Side-chain choices in an antibody Fv against a Staphylococcaceae globin

The surface covered by the binder on this Staphylococcaceae globin was made of several helical segments and the loops beside them. It mixed hydrophobic phenylalanines, leucines and methionines with polar histidines and positively charged arginines. All structures and binding outcomes described here were predicted by computation, and none was measured.

Target sequence: MTSPYEAIGQEKLYAVIDRFYDYVKADDRINHLFPAELNETARKQKQFLTQFLGGPSLYTEEHGHPMLRMRHLPFQITPAARDAWLENMHRALDDFEIDEPVKNYIFERLSLTATHMVNTE

Starting Fv: VH: QVQLVQSGAEVKKPGASVKVSCKASGYTSTSDTDNWVRQAPGQGLEWMGEINLFLNTKYYDEKFQGRVTMTRDTSISTAYMELSRLRSDDTAVYYCARGDYSIGDYLEYWGQGTTVTVSS VL: DIQMTQSPSFLSASVGDRVTITCRASQSIGNYLAWYQQKPEKAPKRLIYKASNLDSGVPSRFSGSGSGTEFTLTISSLQPEDFATYYCQQTVGYPLTFGQGTKLEIK

Binder residues carry the prefix HC (heavy chain) or LC (light chain), and residues without a prefix belong to the target. Numbering is sequential along each chain and follows no antibody convention.

In the starting model, CDR-H2 lay against F48, F52, H65 and R109, CDR-H3 and CDR-L1 met R69 and H116, and CDR-L3 reached H65, M67, R69 and M70. Each mutant was built on and compared with the best design so far, called the reference.

1. With LC Y32F installed, the Fv was predicted to be an inferior binder. The tyrosine in CDR-L1 had rested on R69 and H116 and hydrogen-bonded to the H116 backbone. Phenylalanine kept that packing and, along with LC V92, reached L73, but it had no hydroxyl to make the bond. The added nonpolar contact apparently did not repay the polar loss, and the starting design remained the reference.

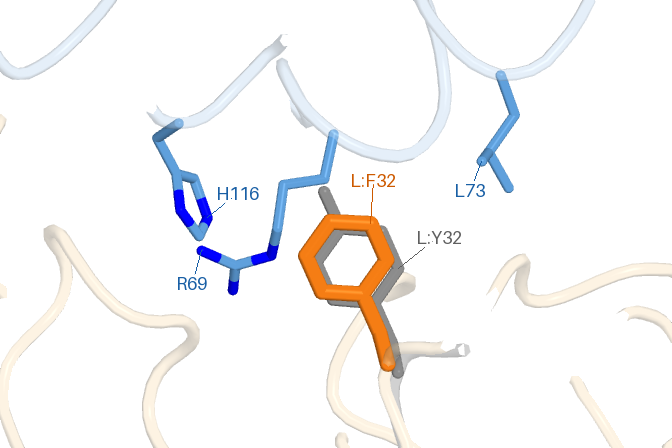
LC Y32F is shown with the old side chain in gray, the new one in orange, and target residues R69, L73 and H116 in blue. Only one of the repeated predictions is pictured each time, with dashes for its possible hydrogen bonds; the text goes by what most predictions agree on, which may be fewer bonds.

2. When HC L53G and HC I103N were put into the binder, predicted affinity fell. The CDR-H2 leucine had made no consistent target contact, and the CDR-H3 isoleucine had only grazed H116. The mutant could not be placed reliably on the target, so contacts offered no explanation. Either residue may have supported the shape of its loop, and both were retained.

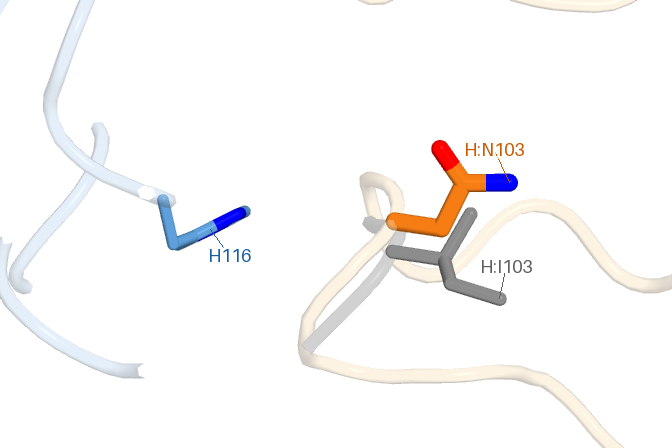
HC I103N is shown beside target residue H116.

3. The joint effect of HC F54L and LC Y32D on computed binding was favorable. In CDR-H2, leucine kept the phenylalanine's contacts with F52 and R109 and added L112 and T113. The backbone hydrogen bond from this position to R109 disappeared, while HC T30 and HC L53 formed bonds to that arginine. In CDR-L1, aspartate gave up H116 but made a salt bridge with R69, a natural pairing of opposite charges. Some contacts were lost elsewhere, including backbone bonds from HC N56 to Q51 and from HC S102 to H116. This comparison could not divide the credit between the replacements, and both entered the new reference.

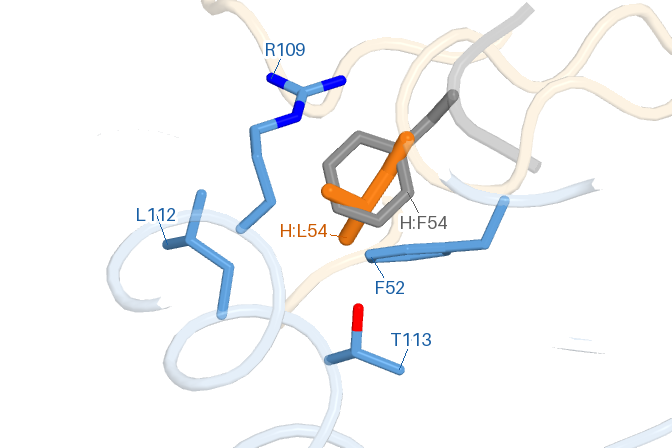
HC F54L is shown among target residues F52, R109, L112 and T113.

4. As long as LC D32W was included, the binder was expected to underperform the reference. Tryptophan lay against R69 and H116 but could not form the salt bridge. R69 gained other partners in HC Y101, the LC T91 backbone and even a salt bridge from HC D105. That these did not compensate suggested that a negative charge was especially useful at LC position 32.

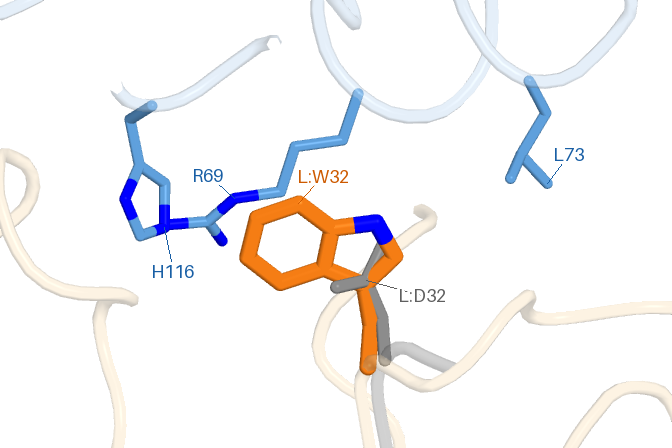
LC D32W is shown with target residues R69, L73 and H116.

5. With LC D32R installed, the Fv was modelled as a far inferior binder. No dependable bound arrangement emerged, so the new contacts were unknown. Charge reversal was a plausible cause, since it removed the partner of R69 and introduced a side chain likely to repel it.

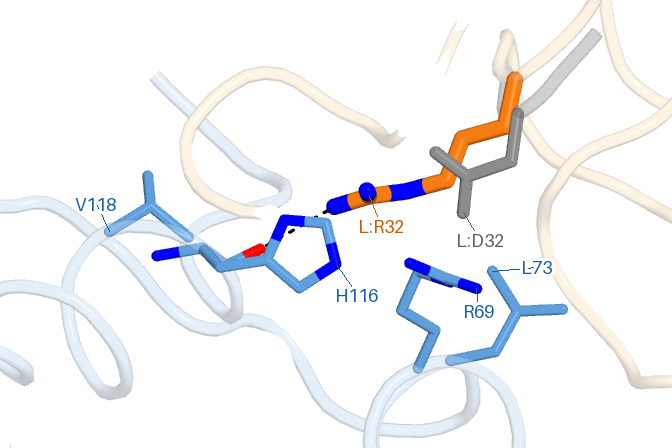
LC D32R is shown with target residues R69, L73, H116 and V118.

6. When HC S102G and LC V92Y were introduced together, predicted affinity fell steeply. The CDR-H3 serine had touched L112, and the CDR-L3 valine had sat against R69 and M70. The mutant's position on the target was too uncertain to interpret. Glycine may have loosened its loop, or tyrosine may have crowded the valine's site, but neither could be blamed alone. Both were discarded.

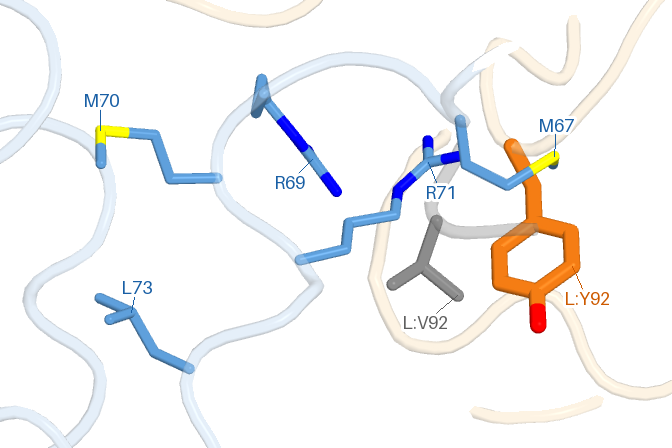
LC V92Y is shown with target residues M67, R69, M70, R71 and L73.

7. The effect of LC D32P on predicted binding was detrimental. Proline still touched R69 but had no charge to offer it. The backbones of HC G104 and LC T91 gained hydrogen bonds to R69, and HC Y101 gained one to H116, while HC T30 lost its backbone bond to R109. As with tryptophan, new contacts elsewhere seemed a poor substitute for the aspartate's salt bridge.

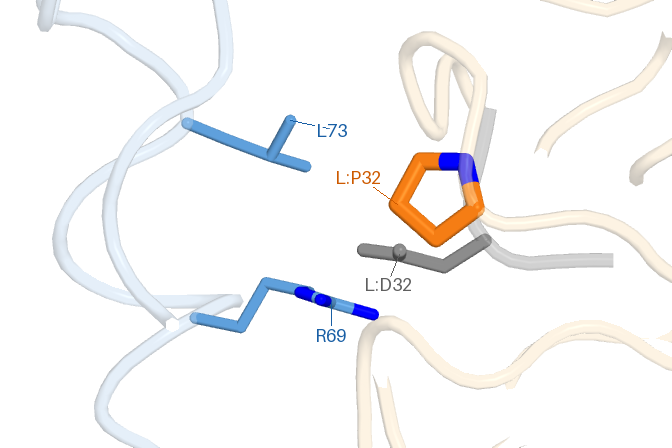
LC D32P is shown beside target residues R69 and L73.

8. With HC L55I included, the binder was predicted to track the reference closely. Both isomers contacted the hydrophobic patch of F48, F52 and L68 from CDR-H2, which suggested that the patch tolerated either branching pattern. HC N56 and HC S102 gained hydrogen bonds, whereas HC T30 lost its bonds to R109 and HC L54 lost contact with F52. With no clear advantage to the change, leucine stayed.

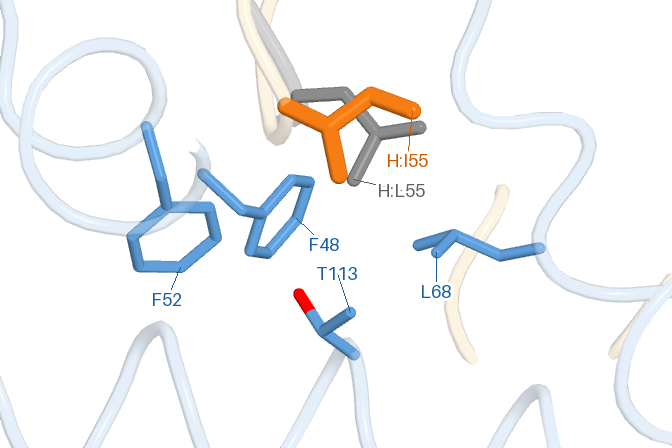
HC L55I is shown among target residues F48, F52, L68 and T113.

9. With HC L54A in place, the Fv was computed to be a poorer binder. Leucine had spanned F52, R109, L112 and T113, whereas alanine made only a backbone hydrogen bond to R109. The bonds from HC T30 and HC L53 to R109 also vanished. A methyl group was probably too small to fill this site.

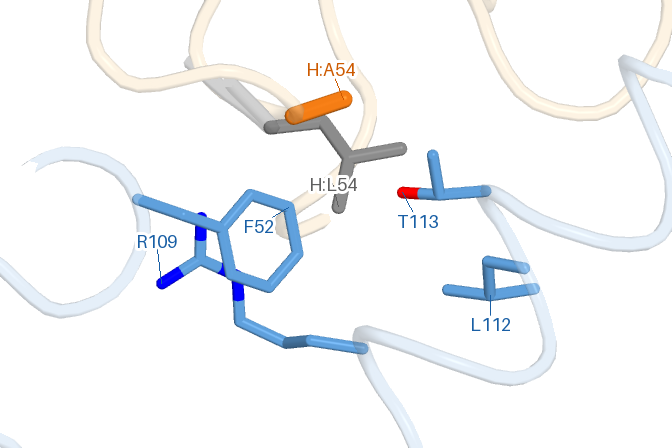
HC L54A is shown with target residues F52, R109, L112 and T113.

10. When LC Y94M was put into the binder, predicted affinity rose. Methionine in CDR-L3 lay against H65 and M67, just as tyrosine had, while hydrogen bonds from HC T30 to R109 and from HC T57 to H65 were lost. The contacts therefore did not explain the gain, although a flexible nonpolar chain may have fitted this surface better than a rigid ring. This mutant became the reference.

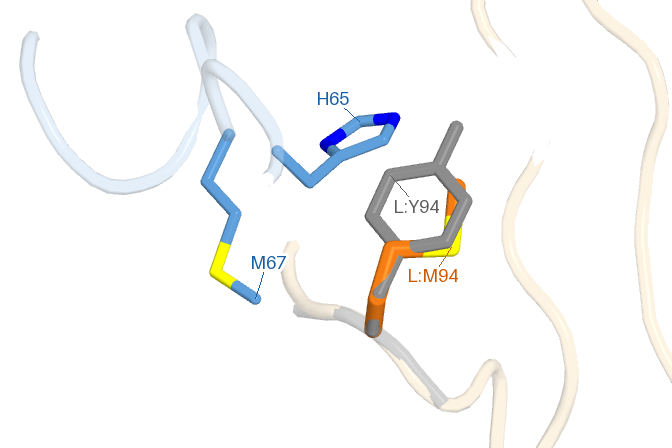
LC Y94M is shown beside target residues H65 and M67.

11. The combined effect of HC I103F and HC D105Y on modelled binding was about neutral. In the reference, both CDR-H3 residues only brushed H116. Their aromatic successors did the same, with tyrosine also skimming H65. The larger rings apparently found little surface to bury, and neither was carried forward.

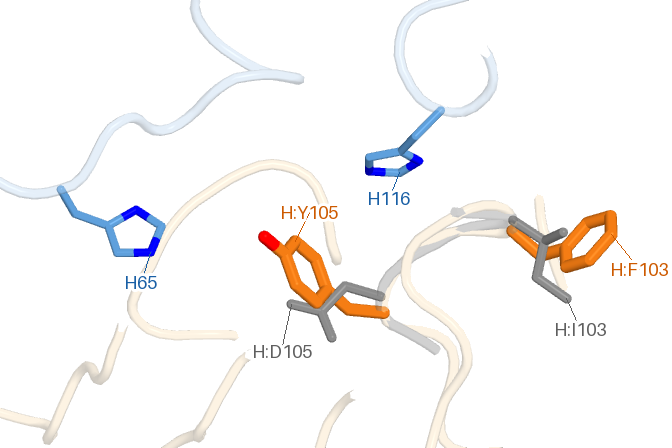
HC I103F and HC D105Y are shown with target residues H65 and H116.

12. As long as LC D32Y was present, the binder was expected to fall short of the reference. The restored tyrosine contacted R69 and L73 and recovered its hydrogen bond to the H116 backbone. HC T57 also bonded to H65, and the LC V92 backbone to that of M70, but the salt bridge to R69 was gone. This reversal isolated one replacement from mutant 3 and showed that, in this background at least, the predictions preferred aspartate in its own right.

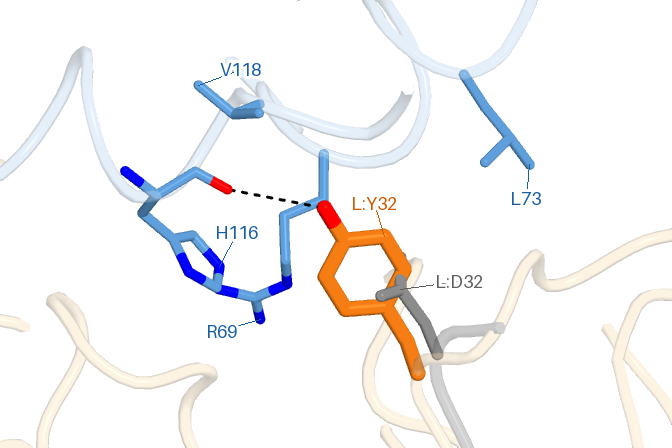
LC D32Y is shown with target residues R69, L73, H116 and V118.

13. With HC S102W installed, the Fv was predicted to be a much weaker binder. Serine had fitted against L112, but the tryptophan mutant gave no trustworthy model of the complex. The large indole may have had no room between CDR-H3 and the target helix.

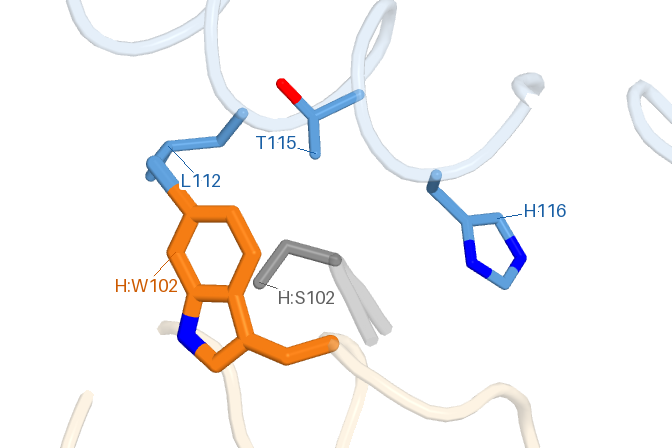
HC S102W is shown with target residues L112, T115 and H116.

14. When HC S102I was introduced, computed affinity fell. Isoleucine kept the L112 contact and its backbone gained a hydrogen bond to H116, while HC L55 lost touch with L68. These changes did not clearly account for the decline. Taken with the larger drop for tryptophan, the result suggested that added bulk was unwelcome here, and serine remained.

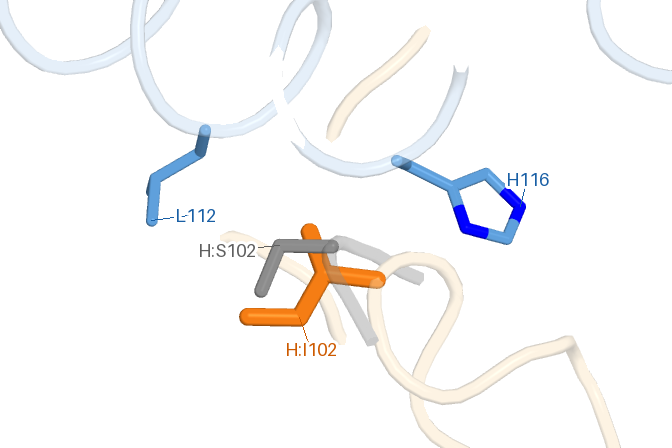
HC S102I is shown beside target residues L112 and H116.

15. The effect of HC L54Y on predicted binding was favorable. Tyrosine preserved the packing against F52 and R109, as well as the backbone bond to R109 that leucine made in the current reference. It traded packing on L112 and T113 for hydrogen bonds to the T113 side chain and the backbones of R109 and T113. Elsewhere, HC N56 settled against Q51 and HC S102 exchanged its L112 contact for a backbone bond to H116, while HC L55 left L68 and LC V92 left L73. A ring tipped with a hydroxyl probably suited a site that offered both nonpolar surface and polar partners. The replacement was kept.

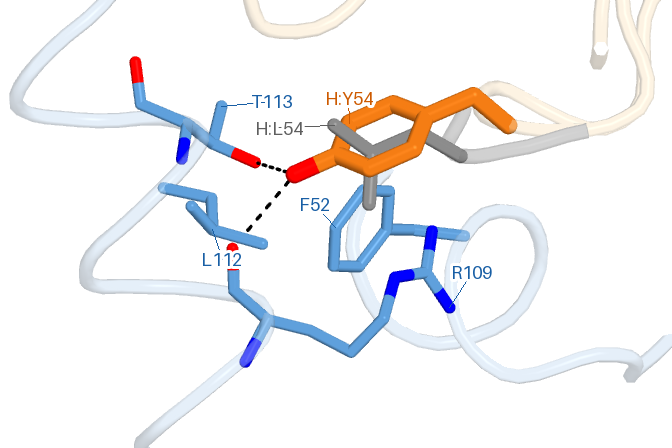
HC L54Y is shown among target residues F52, R109, L112 and T113.

The best design overall was mutant 15, which differed from the start by HC F54Y, LC Y32D and LC Y94M. It was predicted to bind far better than the starting Fv, and its interface was modelled with confidence.

Final Fv: VH: QVQLVQSGAEVKKPGASVKVSCKASGYTSTSDTDNWVRQAPGQGLEWMGEINLYLNTKYYDEKFQGRVTMTRDTSISTAYMELSRLRSDDTAVYYCARGDYSIGDYLEYWGQGTTVTVSS VL: DIQMTQSPSFLSASVGDRVTITCRASQSIGNDLAWYQQKPEKAPKRLIYKASNLDSGVPSRFSGSGSGTEFTLTISSLQPEDFATYYCQQTVGMPLTFGQGTKLEIK

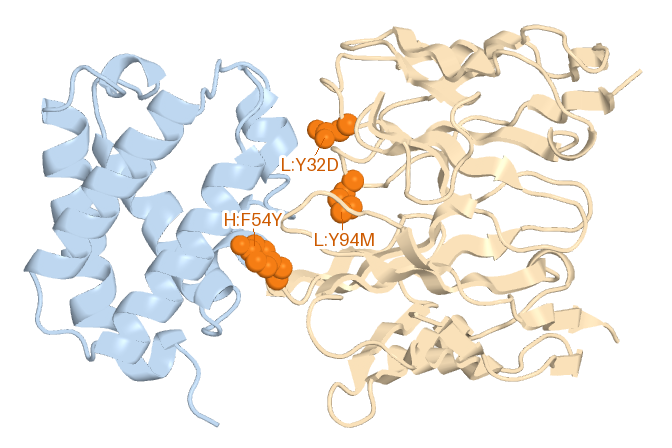
The whole final complex is shown with the target in pale blue, the binder in pale orange, and the side chains that differ from the start as orange spheres.

Against this target, the predictions favored three choices. HC position 54 did best with tyrosine, which was large enough to cover F52 and R109 and could hydrogen-bond to T113. LC position 32 did best with aspartate, whose negative charge paired with R69. LC position 94 did better with methionine than with tyrosine against H65 and M67, for reasons that remained uncertain.

Around these, HC position 55 accepted leucine or isoleucine against F48 and F52, and HC position 102 was best left as a small serine. The final interface also drew on HC N56 at Q51, HC T57 and HC Y59 at H65, HC Y101 at H116, LC N31 at R69, and LC I2 and LC V92 at M70, although none of these was varied alone.

The predictions argued against shrinking HC position 54 to alanine, enlarging HC position 102, or giving LC position 32 a neutral or, above all, a positive side chain. Aromatic rings added together at the peripheral HC positions 103 and 105 brought no predicted benefit.